# Mutating a minibinder against a Streptomyces DNA ligase domain

A phenylalanine on a strand, set among leucines and a valine with arginine-bearing loops nearby, marks this site on an ATP-dependent DNA ligase family protein from an unclassified Streptomyces. The binder has 65 residues, forming three helices and an acidic tail.

Target sequence: MAQAAEVIPPVRPFASGVAYEQKFDGYRALVFTPATPGGRVLLQTRRGALDQGAFPDLVAAAEQLPAGLVLDGELLVWDAEAGALSFEGLQRRAAARTRSDPALAAKLPAFFVAFDLLQQGGRELLDLPYVERRARLEALFTDHALTAPWTLCPMTTDPAQAREWLDSWTDVSGVEGIVRAS

Starting binder: DYSRLEEILKAMMGMSPDELAELYRALDAIDLGSSDEKFLKFMARYYQYRYEYDDDDDDDAADAR

Predicted complex (target, then binder):
Amino acid sequence: MAQAAEVIPPVRPFASGVAYEQKFDGYRALVFTPATPGGRVLLQTRRGALDQGAFPDLVAAAEQLPAGLVLDGELLVWDAEAGALSFEGLQRRAAARTRSDPALAAKLPAFFVAFDLLQQGGRELLDLPYVERRARLEALFTDHALTAPWTLCPMTTDPAQAREWLDSWTDVSGVEGIVRAS
Amino acid sequence: DYSRLEEILKAMMGMSPDELAELYRALDAIDLGSSDEKFLKFMARYYQYRYEYDDDDDDDAADAR
Repeated sequence: MAQAAEVIPPVRPFASGVAYEQKFDGYRALVFTPATPGGRVLLQTRRGALDQGAFPDLVAAAEQLPAGLVLDGELLVWDAEAGALSFEGLQRRAAARTRSDPALAAKLPAFFVAFDLLQQGGRELLDLPYVERRARLEALFTDHALTAPWTLCPMTTDPAQAREWLDSWTDVSGVEGIVRAS
Repeated sequence: DYSRLEEILKAMMGMSPDELAELYRALDAIDLGSSDEKFLKFMARYYQYRYEYDDDDDDDAADAR
């Protein structure tokens, strides 16, 4: 998996042949779809926490995905009333643990911005180059017409596009900058 | 109940890359039947690859508590 944590300073030249992705302010997370019928969706966050109980809306959506996937991405929460991504809302939902609350999920819906595909159909992809994993991720979104709560993380290998993204996103709530994927 | 699985994950986070490689090989050598077991095998590989991620985690401040 590419290191998605590097934030590119505004004055650095962008290199050609490098993948650049938007950086979001949320929880880095893995979504596992079950490899076998009757298995369960897992949502693994930092420090080994399994948070699927706190996000039943995301779990229900993950149950509709193909079996044997591991998606790497950013778990985010939208504050429907504020019309913006909310890190505080994410923390509130995570703190609810296993308590089901449809009203809270409706006010603070969960989204997942996928930036890597680490397993597909039970095949581990970590030994493949990023370009190949990204191509499979893009195909997954297209072939299955994935929509909310699944979002494909915007990515470009064009340095001019990456510069334009960095210059234009200074005021966008929930977007912290651009990271280099490799 | 996910608490047992979480305990195993936390134990794996404390393992060295060499220990994770041995665990992965052991899990890969057997016919895993459950989705949870396949998940743990994947996580042994993932933690092996992402060893520095755990060291760079903001949880350093939380670990001090």

All structures and outcomes here are computed, and none has been confirmed by experiment. Each design mutates the binder and is compared with the parent sequence, the best one up to that point.

## Glu6Met

In helix 1, Glu6 lies against target Ala49 and Leu50 and hydrogen-bonds to the Leu50 backbone. Can methionine take its place?

Result: The design is expected to be a much weaker binder, with no reliable placement on the target. Methionine has a similar reach but no carboxylate, so the missing hydrogen bond is a likely cause.

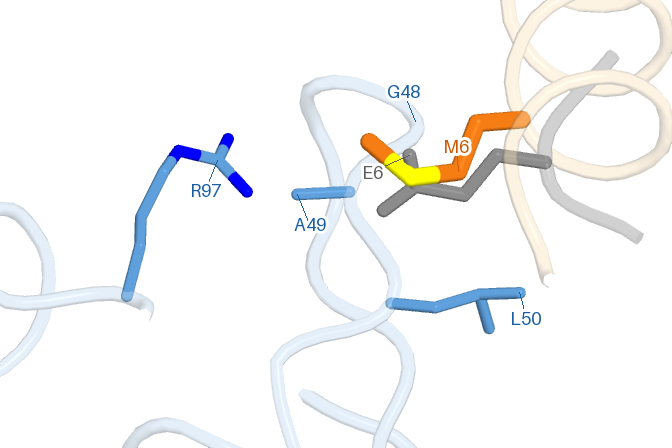
Glu6Met near target Ala49, Leu50 and Arg97, with the old side chain gray, the new one orange and target residues blue. Each close-up shows one of several predicted models, with close polar atoms joined by dashes; the description keeps to bonds found in a majority of the models.

## Leu9Phe + Phe42Leu + Glu52Asp

Leu9 touches target Gly48 and Leu50. In helix 3, Phe42 covers a patch that includes target Phe32, Val70 and Leu118, while Glu52 has no lasting contact. What happens when all three change size?

Result: The design falls far behind in the prediction, and its position becomes uncertain. Crowding at 9 or poorer filling at 42 could be responsible, but the effects cannot be separated.

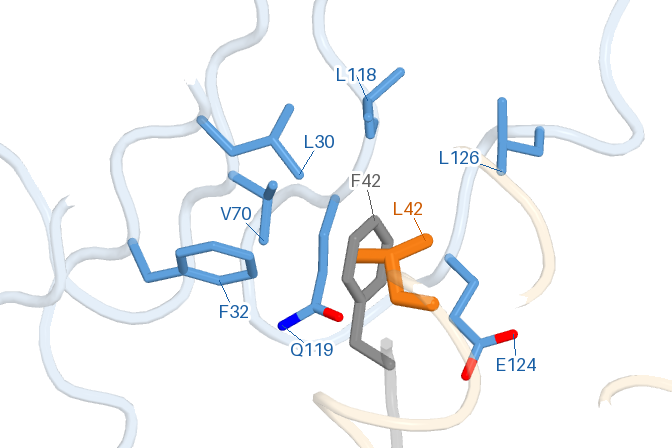
Phe42Leu beside target Phe32, Val70 and Leu118.

## Asp36His

Asp36, early in helix 3, forms a salt bridge with target Arg40. How does histidine compare?

Result: A weaker binder is expected, and no dependable complex emerges. Histidine probably cannot replace the negative charge that pairs with the arginine.

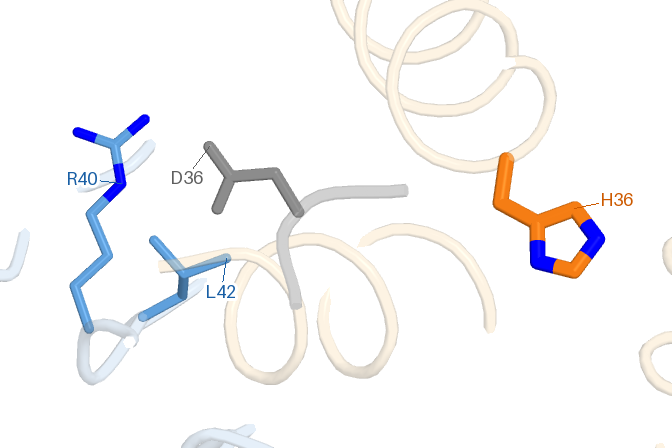
Asp36His, overlaid on the parent's pose, near target Arg40 and Leu42.

## Asp58Asn

Asp58 in the tail forms a salt bridge with target Arg46. What follows from keeping its shape and removing its charge?

Result: The design comes out ahead in the prediction and becomes the parent sequence. The binder shifts, and Asn58 holds no regular contact, so the contacts leave the gain unexplained.

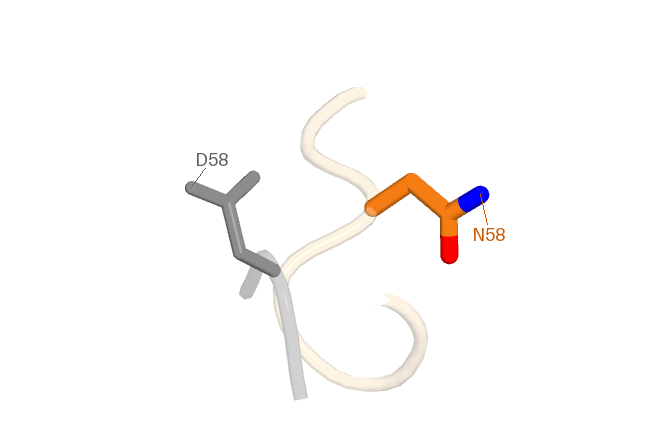
Asp58Asn, with the old binder overlaid on the new pose and no target residue close enough to draw.

## Arg45Trp

In the parent, Arg45 of helix 3 rests on target Leu126 and pairs with Asp127. Does tryptophan suit this spot?

Result: The prediction puts it far behind, without a trustworthy binding position. Arginine offers a flexible stem for the leucine and a positive tip for the aspartate, a combination that a bulky neutral ring probably cannot match.

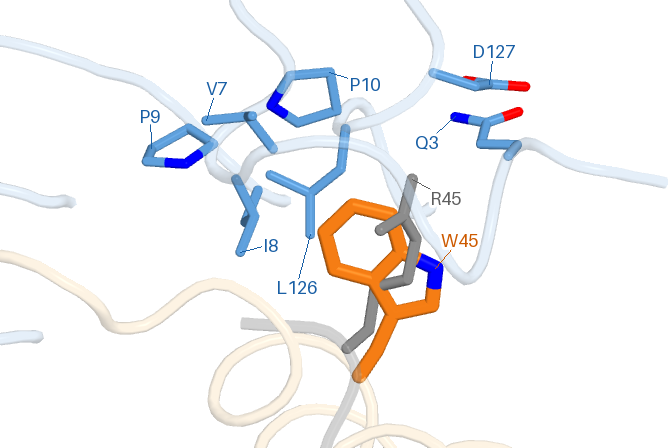
Arg45Trp near target Leu126 and Asp127.

## Gln48Val

Gln48, in helix 3, makes no consistent contact with the target. Does valine change anything?

Result: The design comes out level in the prediction, and the parent stays. Valine makes no consistent contact either, which likely explains the tolerance.

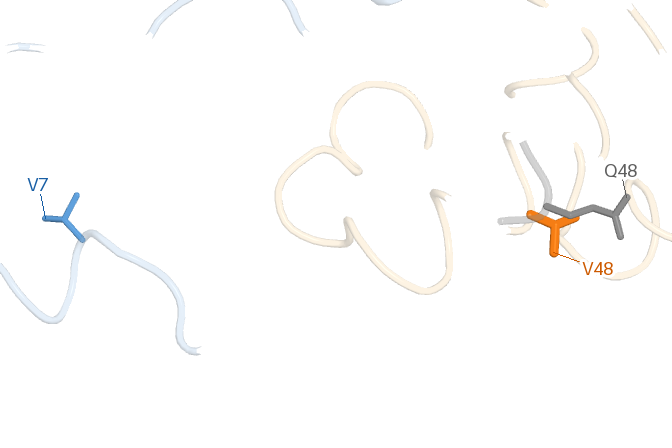
Gln48Val near target Val7.

## Leu5Thr

Leu5, in helix 1, packs against target Leu50. How does the smaller, polar threonine fare?

Result: This is expected to be a much weaker binder, and it finds no well-defined position. Threonine probably covers the target leucine poorly, and its branched shape is also less suited to a helix.

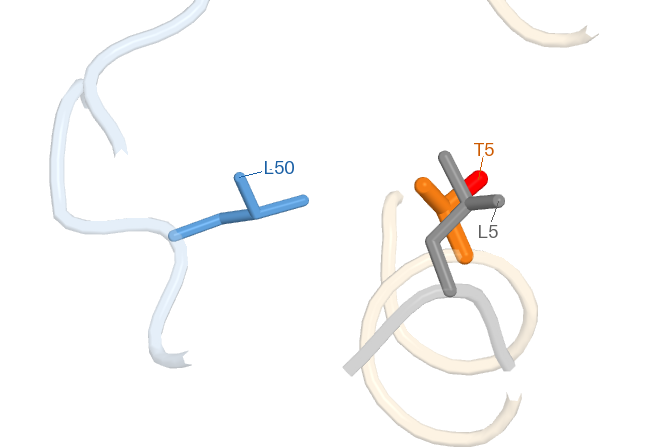
Leu5Thr beside target Leu50.

## Tyr49Glu

Tyr49, in helix 3, leans on target Leu126. What does an acid do here?

Result: The design comes out behind in the prediction. Glu49 sits near target Asp127, and the binder shifts, gaining hydrogen bonds from its Tyr46 and Tyr47 to target Arg28 and Gln44. Charge repulsion and the lost ring appear to outweigh those gains.

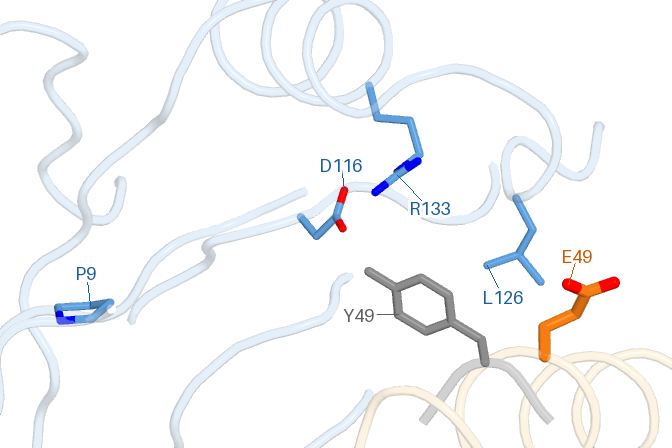
Tyr49Glu near target Asp116, Leu126 and Arg133.

## Tyr24Gly + Phe42Asn

Tyr24, in helix 2, only grazes target Glu124 in the parent, while Phe42 sits on target Phe32, Val70, Leu118 and Glu124. What is the effect of replacing both rings?

Result: A much weaker binder is expected, with no convincing fit. Asparagine is a poor match for a hydrophobic patch and glycine may loosen helix 2, so either could contribute.

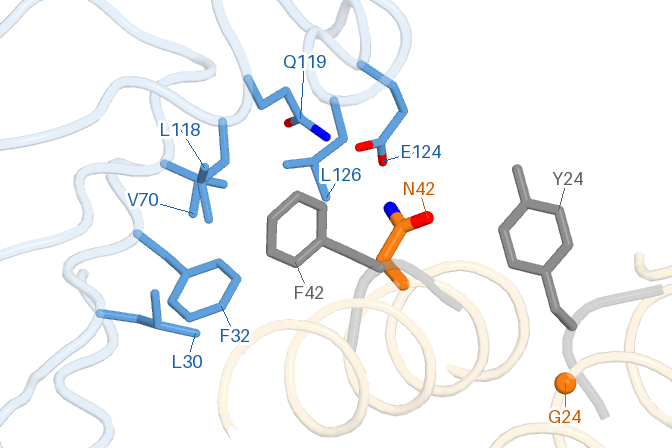
Phe42Asn + Tyr24Gly with target Phe32, Val70, Leu118 and Glu124.

## Phe42Val + Gln48Trp

Phe42 occupies that same patch, and Gln48 has no regular target partner. How do valine and tryptophan perform together?

Result: The design lands far behind in the prediction and cannot be placed reliably. Every design that replaces Phe42 with something smaller has now lost heavily, suggesting that the patch needs a large ring. Each carries other mutations, however, so this remains an inference.

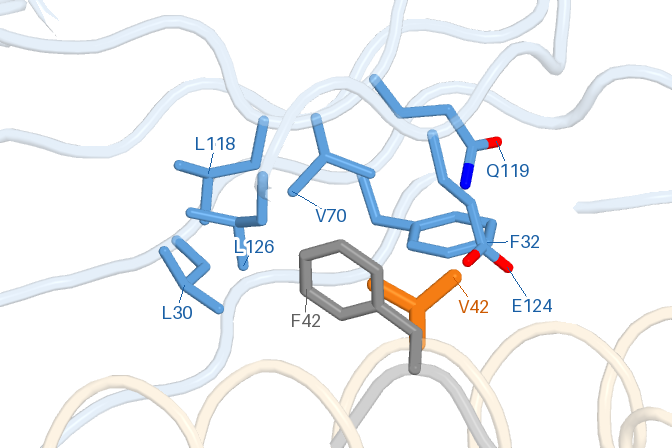
Phe42Val beside target Phe32, Val70 and Leu118.

## Ser35Gln

Ser35, at the start of helix 3, has no stable target contact in the parent. What does a longer polar side chain do?

Result: The design is expected to be a stronger binder, and Gln35 is carried forward. It lies against target Arg40 and hydrogen-bonds to its backbone, while a shift brings binder Phe42 onto target Leu126. The extra reach probably accounts for the gain.

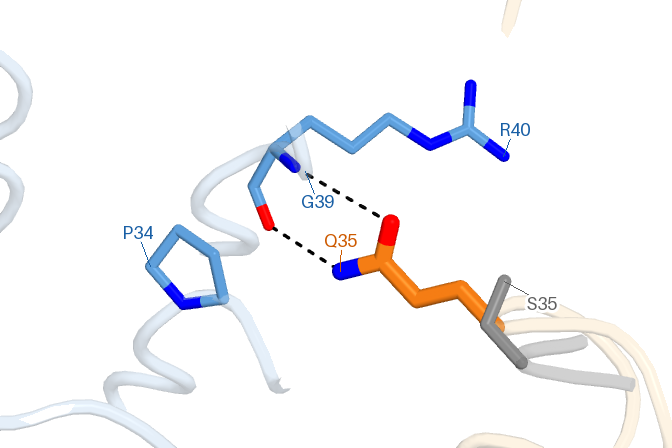
Ser35Gln near target Pro34, Gly39 and Arg40.

## Asn58Asp

Asn58 now brushes target Arg46. Does restoring the charge matter?

Result: The two are about even in the prediction, so Asn58 stays. The binder shifts, and Asp58 only skims target Arg46 and Arg47. The earlier advantage of asparagine therefore seems to depend on context.

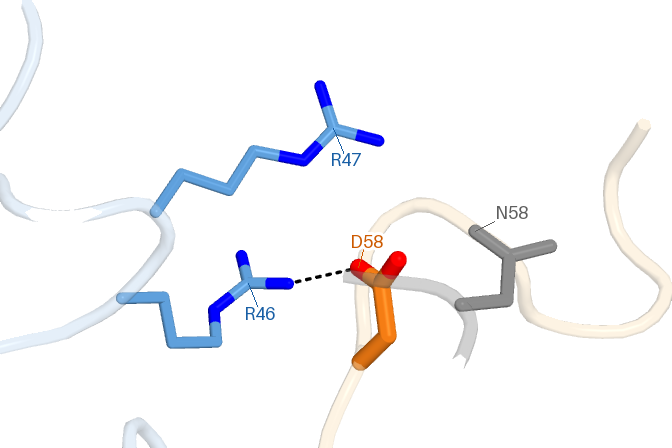
Asn58Asp near target Arg46 and Arg47, with the old binder overlaid on the new pose.

## Glu22Val + Gln35Glu + Tyr53Asn

Glu22 in helix 2 has no lasting contact, Gln35 engages target Arg40, and Tyr53 at the end of helix 3 lightly touches target Ser182. How does this combination fare?

Result: It comes out ahead in the prediction, and all three mutations enter the parent sequence. Glu35 has a backbone hydrogen bond and a new salt bridge with target Arg40, while Val22 and Asn53 form no regular contacts. The charge pair is a plausible cause, though it is not tested alone.

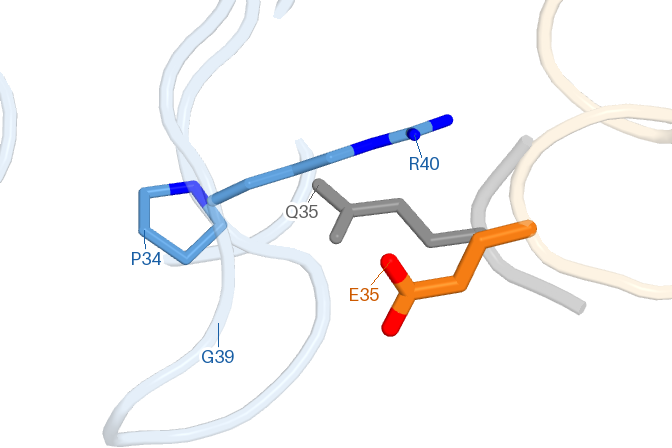
Gln35Glu near target Pro34, Gly39 and Arg40.

## Tyr47Asp + Asp59Phe

Tyr47 of helix 3 makes slight contact with target Gln44 and Gly48, and Asp59 in the tail lies against target Arg46. What if ring and acid trade places?

Result: The design is expected to be a much weaker binder. Asp47 pairs with target Arg47, but Phe59 finds no lasting partner. As the binder moves, its Tyr2 leaves target Leu50, and its Tyr24 and Glu35 lose hydrogen bonds to target Glu124 and Arg40. The new salt bridge apparently cannot offset these losses.

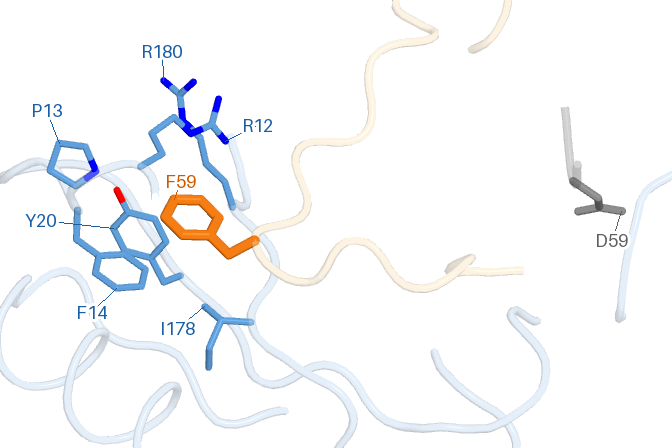
Asp59Phe near target Pro13, Phe14 and Tyr20, with the old binder overlaid on the new pose.

## Tyr47Arg

Tyr47 again starts at the edge of target Gln44 and Gly48. What does arginine do as the only mutation?

Result: It finishes far behind in the prediction. The new arginine has no consistent contact, and the shifted binder gains a hydrogen bond from its Tyr46 to target Arg28 but loses the one from its Tyr24 to target Glu124. Designs with either charge at 47 fare badly, so the tyrosine may help seat the binder despite its light contacts.

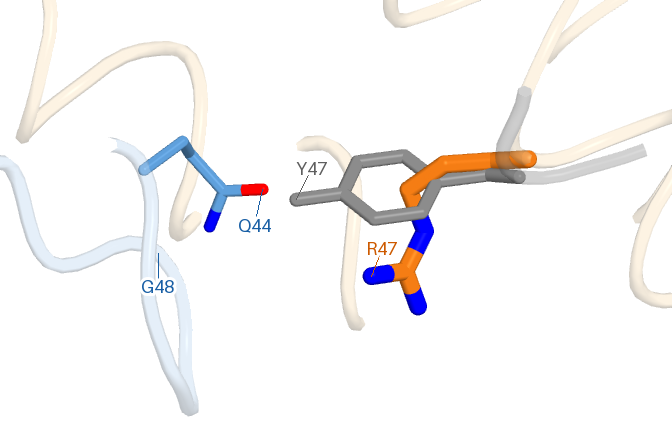
Tyr47Arg near target Gln44 and Gly48.

## Ala11Glu

Ala11, in helix 1, has no regular contact with the target. Does a charge here make a difference?

Result: The design is expected to bind about as well as the parent, which is retained. The binder moves, but Glu11 also stays clear of the target, probably explaining the lack of effect.

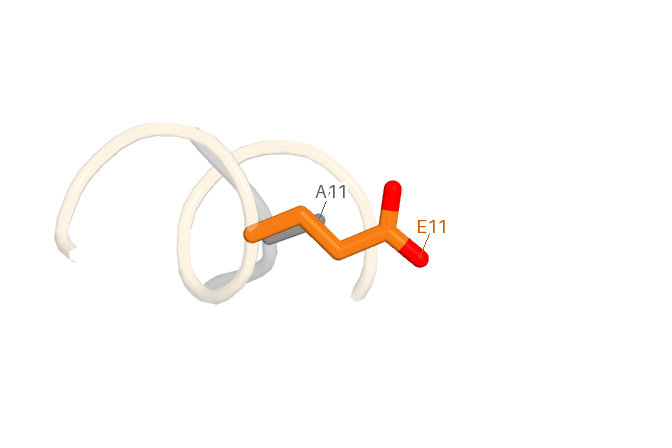
Ala11Glu, with no target residue close enough to draw.

## Met43Asn + Asp54Gly

Met43, in helix 3, packs against target Leu30, Phe32 and Gln44, while Asp54 at the base of the tail has no stable contact. What do two smaller residues bring?

Result: A stronger binder is expected, and both mutations are kept. Asn43 hydrogen-bonds to target Gln44, and Gly54 gains no partner. In the shifted complex, binder Lys41 pairs with target Glu124. Binder Arg50 moves away from the like charge of target Arg28 and, along with binder Asp55, hydrogen-bonds to target Arg46. Either the new amide or a more flexible tail could drive this rearrangement.

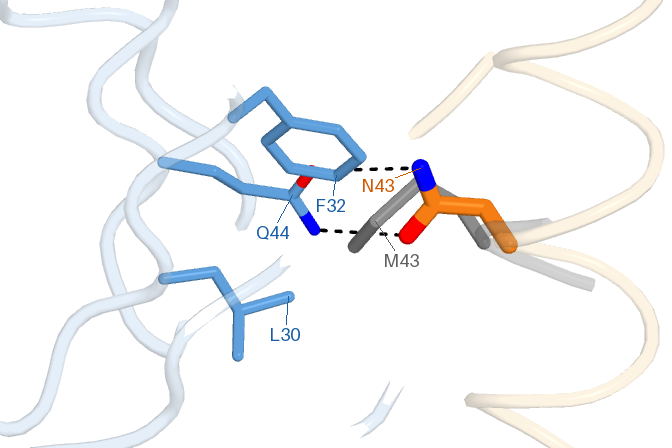
Met43Asn beside target Leu30, Phe32 and Gln44.

## Asn58Asp

Asn58 lies just within reach of target Arg46. How does aspartate compare in this parent?

Result: The prediction shows no real difference, and Asn58 remains. Asp58 holds no contact. Binder Asp60 leaves the like charges of target Glu74 and Glu176, while binder Ala62 comes off target Phe87, changes that may cancel.

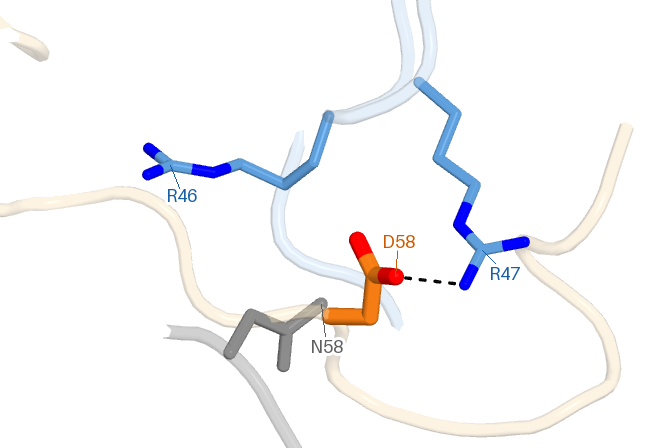
Asn58Asp near target Arg46 and Arg47.

## What this target wants from a binder

The best design carries Glu22Val + Ser35Glu + Met43Asn + Tyr53Asn + Asp54Gly + Asp58Asn. It comes out far ahead of the starting binder in the prediction, with a confidently modelled interface.

Final binder: DYSRLEEILKAMMGMSPDELAVLYRALDAIDLGSEDEKFLKFNARYYQYRYENGDDDNDDAADAR

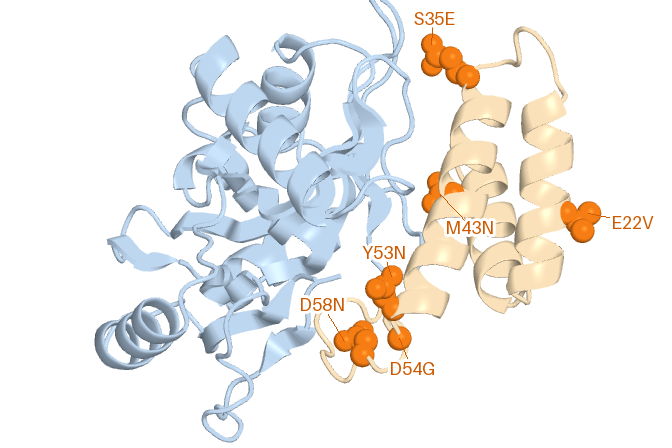
The final complex, with the target pale blue, the binder pale orange and side chains that differ from the start as orange spheres.

The predictions favor hydrophobic cover on two patches. Binder Tyr2, Leu5 and Leu9 gather around target Leu50, with Glu6 hydrogen-bonding to its backbone. Binder Phe39, Phe42 and Tyr46 spread over target Leu30, Phe32, Leu42, Val70 and Leu118, although Phe39 and Tyr46 are never varied.

Around these patches, the predictions favor matched polar partners: acids at binder positions 35 and 36 for target Arg40, Arg45 for target Leu126 and Asp127, and tyrosine at 47 and 49. Asn43 facing target Gln44 also fits, though, like Glu35, it is only tested alongside other mutations.

The predictions argue against a small polar residue at binder position 5, removing the charge at 6, 36 or 45, adding one at 47 or 49, and probably shrinking Phe42. Positions 11 and 48 tolerate the single mutations tried, and the later parents show little preference between asparagine and aspartate at 58.